Q: A single tryptophan sits in the loops of this binding site. Whose is it?

A: It belongs to the target, an SGNH hydrolase-type esterase domain-containing protein from Rachicladosporium, possibly just one domain of it. All structures and binding changes here are computed predictions, not observations.

Q: The target sequence is: MRSFLVFLSLALSVLSAPSPSPPFFRATSLNGKALAILPLGDSITLGWKDPSGNGYRKPLYDLLTTAHTHTTFLGSYVSGNFSQPHHEGHGGATSTVIAQAATEMHDSVDPNLVLLHAGVNDAALAAYAHEPEPIAGIGEVEKLIDLVTEFWPRAAVLVARIIPVDPAEFAEGLETQRNVDAINERISYVVAQRAYFGRRIALVDMSHGPITAADLVDFAHPSPEGYAKMADLWFTGIQDVVARGWVPEP

The starting 65-residue minibinder is: MELTPEEKDKPETKRVHQEIREYVAARQHGLKYDEDGNELTRDEREEALAELGIELYKRFGRYLV

This is the structural model for those sequences.
């Protein structure tokens, strides 16, 4: 009589290995999902240097619409030429300025999802000032991340490792990019650590492609095609946090 | 104010970057020393840099990143 235990032992061996995440398009349906999204950041969230003013927000809205979501964008500003033009992108803002803006407006909106892309102005400021390492922007970005989770404790928070600058386009370029890299390492650490302790927070890595300096129209701002690549990365992150059950009803 | 495609010209961006350099350079002493000439602590320098970031935002806004 062959042992019933042989099949059980094989099943346990399969369960001991973590499974990779499924492909995004095959693993997650967003159909019918209600999304109240706060795009939070600086000029890159605003969509600066895109002639339409749409930035990544319209391409992302188009992806979410194609996925049959019910999506609203929130925020104090209106930019672009599409049906969901609200955002909280503060052109030229350091993490300190973004935190001040969030403090002033957080009671006015109730997002279930926050998209945070911030730190490039902290990196540039440190370069202009020739600030010795560690730069203040590392701490300021961390404070901003924590503030976002405190203001909207029910929301899922997606934090980007921010896009690169083009160091060839300005005298401070190499120092700014080094500072961006340092801020991005801190972002990765903070997101992982806060998620480990139970925050609904996840990383969207925009620092390792497909966005490169070739996608920039100046020292820091994407072309419309570069903004569309950001939208693809945001969309992938949204699929992930929805699949985790982190995005409550509005 | 929206910038037209011509106003997004790289020479215009270089001019604004030079203005920012000059603004920061004029304030370098206050990033290092207090009013009495004492060297700032790390926390005091971080506060001074945060305040400089606010002033750059107010002055140069849509010409920054």
């Amino acid at each position: 009589m062959r042992s019933f235990l042989v099949f059980l032992s094989l099943a346990l061996s399969v369960l001991s290995a973590p499974s990779p995440s499924p492909p995004f398009f095959r693993a997650t349906s967003l159909n019918g999902k209600a999304l109240a999204i706060l795009p939070l950041g600086d000029s890159i969230t605003l969509g600066w240097k895109d002639p339409s003013g749409n930035g990544y927000r319209k391409p992302l809205y188009d992806l979410l619409t194609t996925a049959h979501t019910h999506t609203t964008f929130l925020g104090s500003y209106v930019s672009g030429n599409f049906s969901q033009p609200h955002h909280e992108g503060h052109g030229g803002a350091t993490s300190t300025v973004i935190a001040q803006a969030a403090t002033e407006m957080h009671d006015s909106v109730d997002p279930n999802l926050v998209l945070l892309h911030a730190g490039v102005n902290d990196a540039a400021l440190a370069a202009y000032a020739h600030e010795p390492e560690p730069i203040a922007g590392i701490g300021e970005v961390e404070k901003l991340i924590d503030l976002v989770t405190e203001f909207w404790p029910r929301a899922a928070v997606l934090v980007a490792r921010i896009i690169p600058v083009d160091p060839a386009e300005f005298a401070e370029g190499l120092e700014t990019q080094r500072n961006v890299d340092a801020i991005n390492e801190r972002i990765s650490y903070v997101v992982a650590q806060r998620a480990y302790f139970g925050r609904r927070i996840a990383l969207v890595d925009m620092s390792h492609g497909p966005i490169t300096a070739a996608d920039l129209v100046d020292f820091a701002h994407p072309s419309p095609e570069g903004y569309a690549k950001m939208a693809d990365l945001w969309f992938t992150g949204i699929q992930d946090v929805v699949a985790r059950g982190w995005v409550p009803e509005p | 104010m929206e910038l037209t495609p011509e106003e997004k010209d790289k020479p215009e961006t270089k001019r604004v970057h030079q203005e920012i350099r000059e603004y920061v350079a004029a304030r370098q002493h206050g990033l290092k020393y207090d009013e009495d000439g004492n060297e700032l602590t790390r926390d005091e320098r971080e506060e001074a840099l945060a305040e400089l970031g606010i002033e750059l935002y107010k002055r140069f806004g849509r010409y920054l990143v």

Is predicted binding up, down or flat after the binder swap K32R?

A: Up. Neither lysine nor arginine at this spot in the first helix makes steady contact with the target, so the interface doesn't explain the gain. K32R joins the parent sequence, the best so far, against which each step is judged.

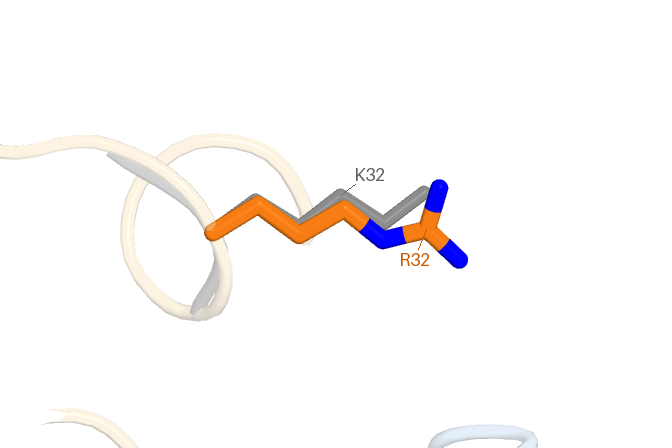
K32R has no target residue near enough to draw; close-ups show old side chains in gray, new ones in orange and target residues in blue. Throughout, dashed lines are the polar contacts of just the one model drawn; a bond that most other predictions lack is treated as absent in the text.

Q: How would you describe the impact of Y57K?

A: Strongly negative, most likely. In the second helix, Y57 lies against the target's H90 to A93 loop and V97. With lysine, no reliable binding pose emerges. A flexible, charged chain is probably a poor substitute for a broad ring on this glycine-rich surface.

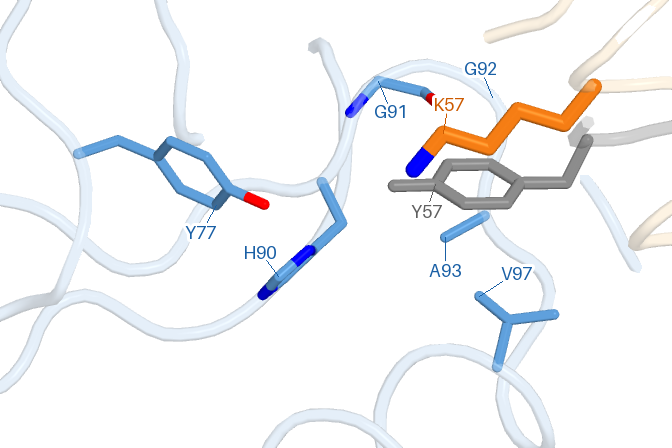
Y57K beside target Y77, H90 to A93 and V97.

Q: What's the likely effect of H17R/R62S?

A: Likely a gain in binding. In the first helix, R17 keeps histidine's contact with target F170 but loses F219. In the tail, S62 still touches target W48 and G91, and adds a backbone-to-backbone hydrogen bond with G91. Binder K8 gains a salt bridge to target D166 and contacts with A213 and V217, while binder D9, T13 and V65 each lose an interaction. Neither swap can be credited alone, and both enter the parent sequence.

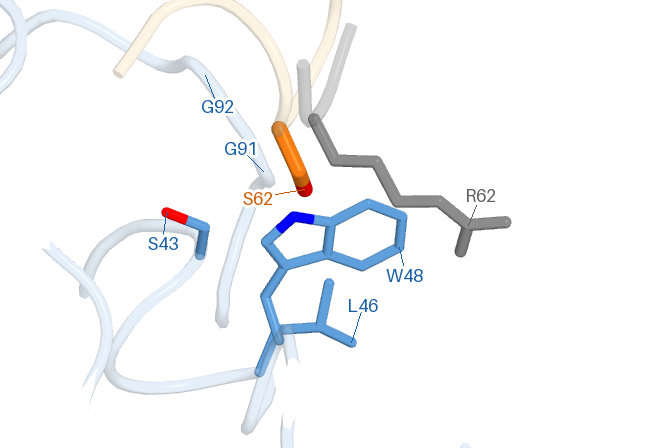
R62S near target S43, L46, W48, G91 and G92.

Q: Is R21Y/L52F predicted to be a help, a hindrance or neither?

A: A major hindrance. R21 rests on target Y128 and forms a salt bridge with E172, while L52, in the second helix, meets target L125. The variant has no dependable pose. Losing the charge pair or crowding in a ring could each be responsible.

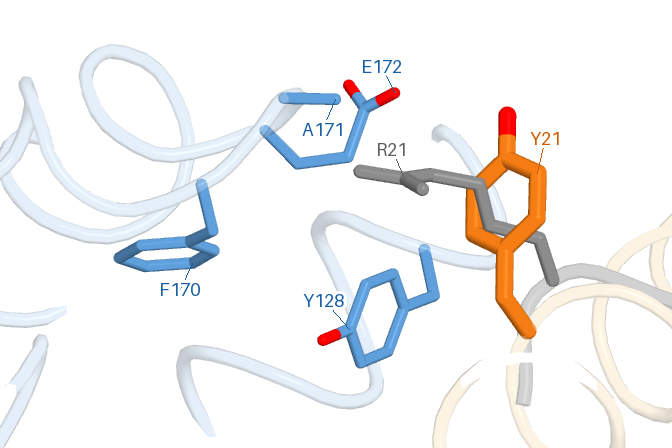
R21Y among target Y128, F170, A171 and E172.

Q: E46L would impair recognition of the target. True?

A: True, as modelled. Either residue at this second-helix position touches target A136, and binder L49 and I54 even add contacts with target A136 and T96. The contacts don't explain the loss, and the parent sequence keeps glutamate.

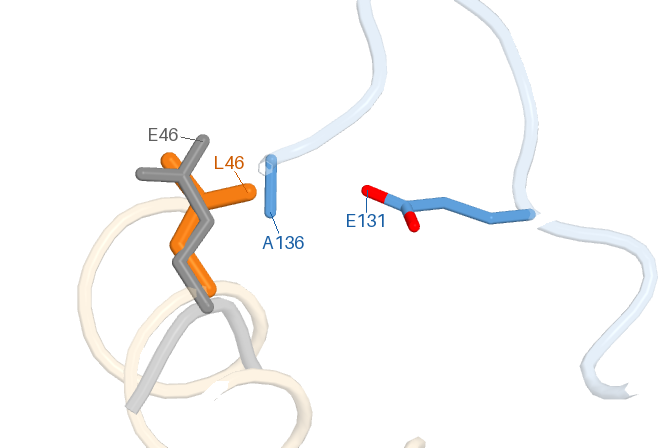
E46L near target E131 and A136.

Q: In short, what is the expected effect of V24I/I54E?

A: It is expected to diminish binding sharply. V24 nestles against target Y128 and A129, and I54 against target V97; together the swaps leave no credible pose. Extra bulk at 24 or a charge against nonpolar V97 may be the cause.

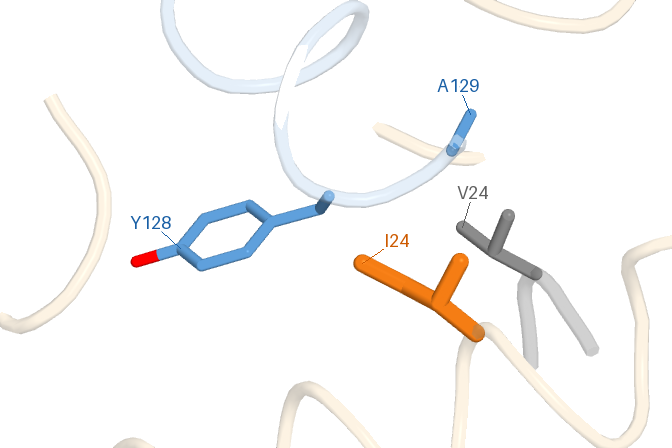
V24I beside target Y128 and A129.

Q: Up, down or flat after Y63V?

A: Far down, in the prediction. The tail's Y63 leans on the site's tryptophan, W48, and valine yields no trustworthy pose. A short, branched side chain presumably cannot replace a ring against that large aromatic surface.

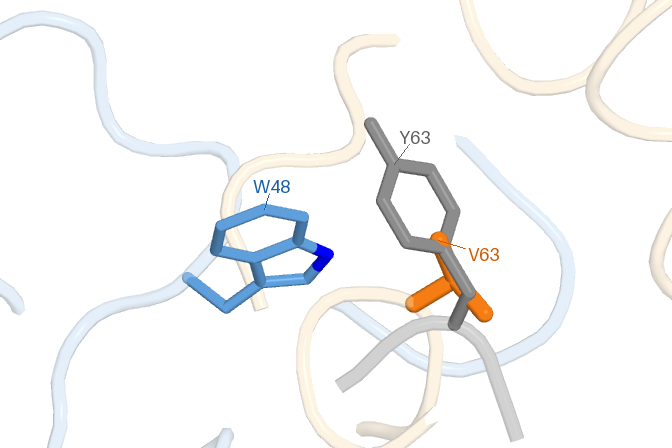
Y63V, laid onto the earlier design's pose, beside target W48.

Q: How would you describe the impact of L56F/Y57F?

A: Very negative, most likely. L56 only grazes target L125, whereas Y57 covers the H90 to A93 loop. The variant finds no convincing pose. Phenylalanine keeps the ring at 57, so the hydroxyl may matter, but the bulkier residue at 56 could equally be at fault.

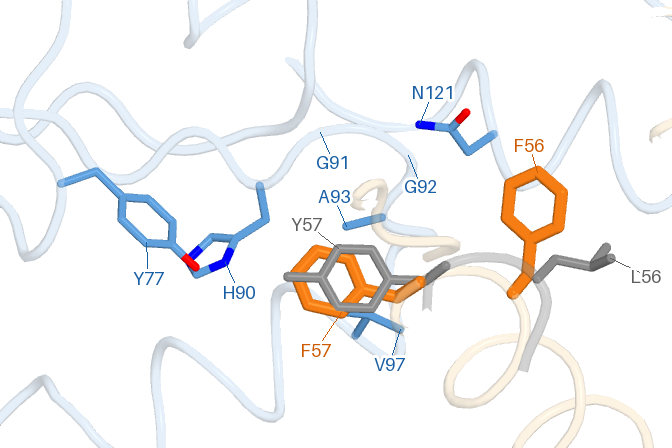
L56F/Y57F, laid onto the earlier design's pose, near target Y77, H90 to A93, V97 and N121.

Q: What's the likely effect of I20L?

A: Likely a large loss. Leucine still touches target Y128 from the first helix, but the binder shifts. Its K8 loses the bonds to target D166 and A213, and R17 leaves F170. The two side chains are the same size, so the position of the branch seems to matter.

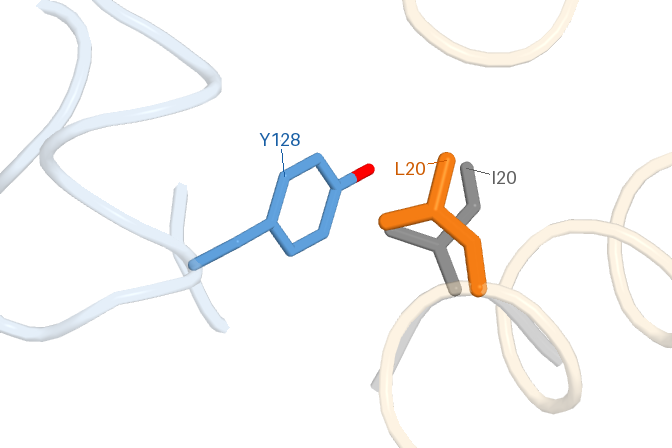
I20L against target Y128.

Q: What's the predicted verdict on R42H: help, hindrance or neither?

A: Neither, really. Histidine keeps arginine's contact with target P134 from the second helix. Binder R45 gains a salt bridge to target E131 and L49 reaches A136, while R21 loses some packing against E172. Arginine appears dispensable here, but the parent sequence is unchanged.

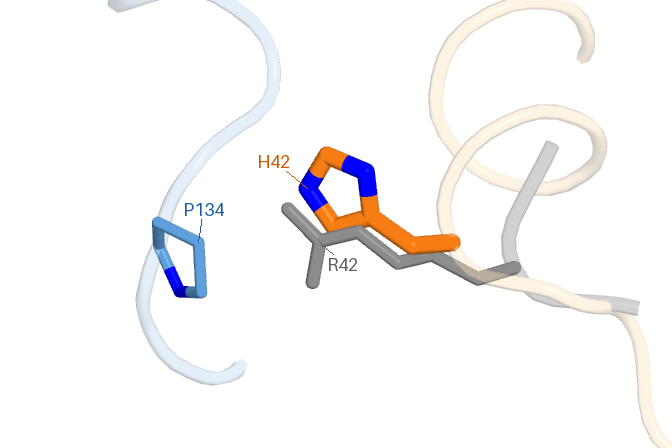
R42H beside target P134.

Q: L64M would impair recognition. True?

A: Not true; predicted recognition stays about steady. Methionine keeps this tail position's contacts with target G92 and N121 and adds L125. Either nonpolar chain seems to serve, and leucine stays.

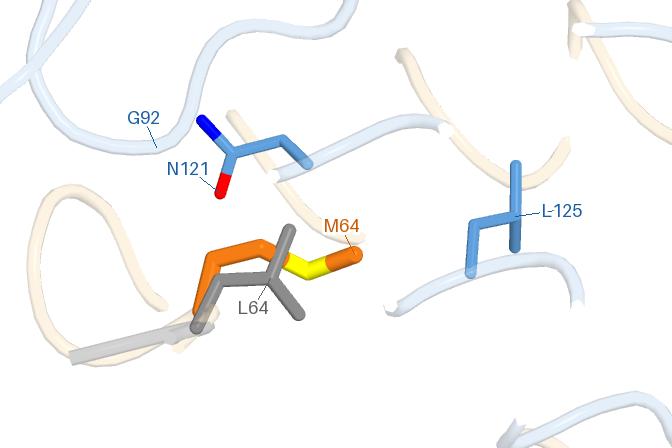
L64M near target G92, N121 and L125.

Q: Briefly, what is expected from V24L?

A: Much weaker binding is expected. Valine fits against target Y128 and A129, while leucine gives no reliable pose. Together with the earlier pair containing V24I, this suggests there is little room for even one more carbon.

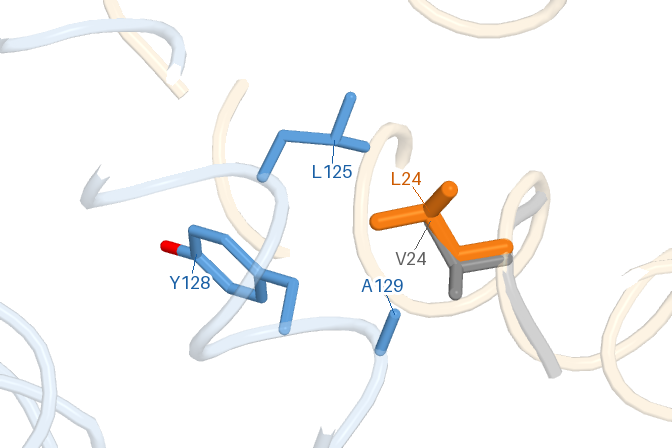
V24L near target L125, Y128 and A129.

Q: Up, down or flat after R42W/V65E?

A: Predicted to be far down. W42 extends its contact from target P134 to I135 and A136, and binder R45 and E46 gain salt bridges. But terminal V65 sits among target V120, N121, F219 and A220, and glutamate abandons them, merely brushing G91. Binder S62 also loses target W48 and its hydrogen bond to G91. A charge in that largely nonpolar pocket is the plausible culprit, though the swaps aren't separated.

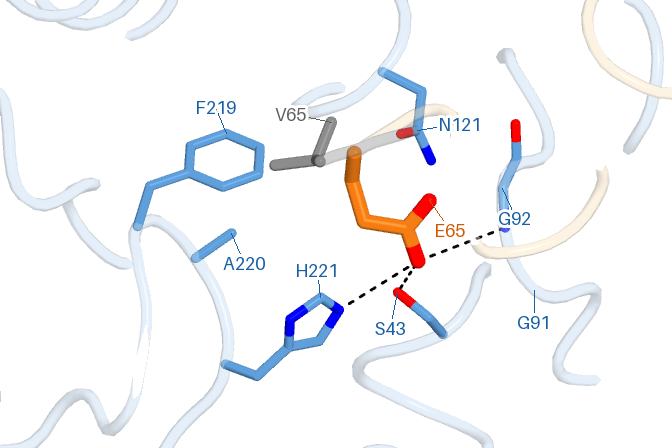
V65E near target S43, G91, G92, N121 and F219 to H221.

Q: How would you describe the impact of R17K?

A: Negligible, most likely. Lysine also lies against target F170, so either long, basic chain seems adequate. Binder K8 loses its contacts with target D166, A213 and V217, which suggests they aren't essential. The parent sequence retains arginine.

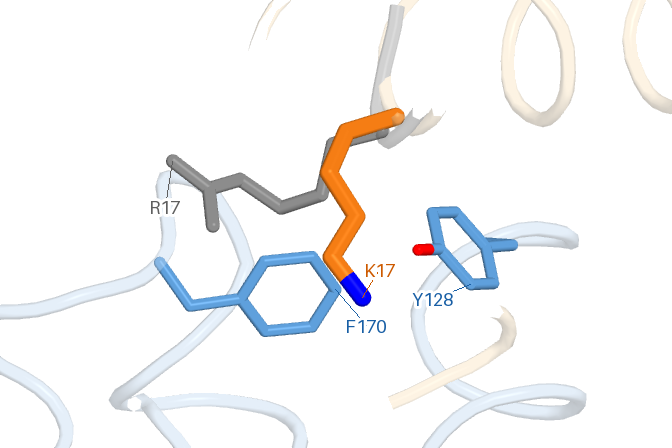
R17K beside target Y128 and F170.

Q: What's the likely effect of G61Y?

A: Likely a loss. Like glycine, tyrosine hardly reaches target G91 and G92. Meanwhile binder S62 loses its hydrogen bond to G91, and Y63 comes off W48. Glycine's backbone freedom may help the tail settle.

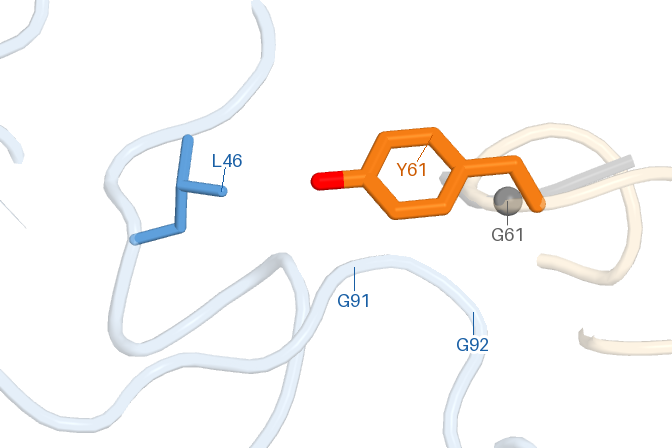
G61Y near target L46, G91 and G92.

Q: Is S62V predicted to help, hinder or do neither?

A: To hinder, severely. S62 touches target W48 and bonds through its backbone to G91; with valine there is no dependable pose. The larger arginine is accommodated in the starting design, so valine's branching next to the backbone is a likelier problem than size.

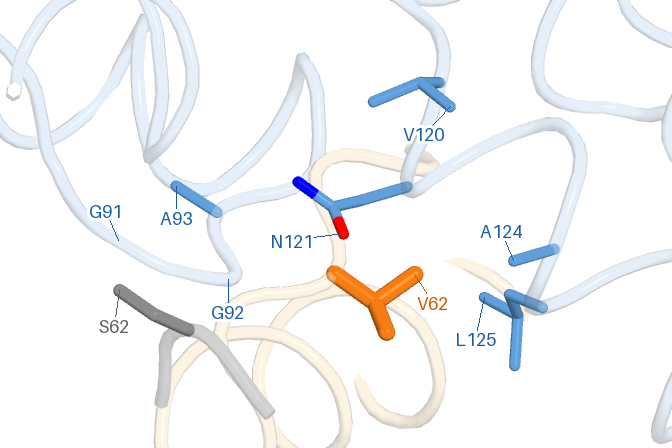
S62V, laid onto the earlier design's pose, near target G91 to A93, V120, N121, A124 and L125.

Q: Which design is best overall?

A: The one carrying H17R/K32R/R62S, with a confidently modelled interface and far better predicted binding than the start: MELTPEEKDKPETKRVRQEIREYVAARQHGLRYDEDGNELTRDEREEALAELGIELYKRFGSYLV

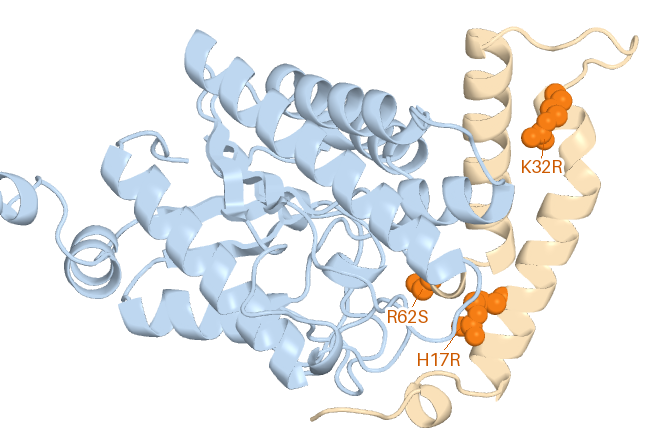
The final complex, with the target pale blue, the binder pale orange and side chains that differ from the start as orange spheres.

Q: What does this target want from a binder?

A: The predictions favor a close fit along the helices: I20 and a compact V24 against target Y128 and A129, and tyrosine at 57 over the H90 to A93 loop. In the tail, they favor glycine at 61, serine at 62 beside target G91, and a ring at 63 against W48.

On evidence from paired swaps only, they also favor R21 facing target E172, and nonpolar L52, I54 and V65 facing L125, V97 and the V120 and F219 pocket. Arginine at 32 and glutamate at 46 are preferred for unclear reasons. Position 17 accepts arginine or lysine, 42 arginine or histidine, and 64 leucine or methionine.

The predictions argue against different branching at 20, more bulk at 24 or 61, valine at 62 or 63, lysine at 57, and probably acids at 54 or 65. Extra contacts alone don't guarantee better predicted binding.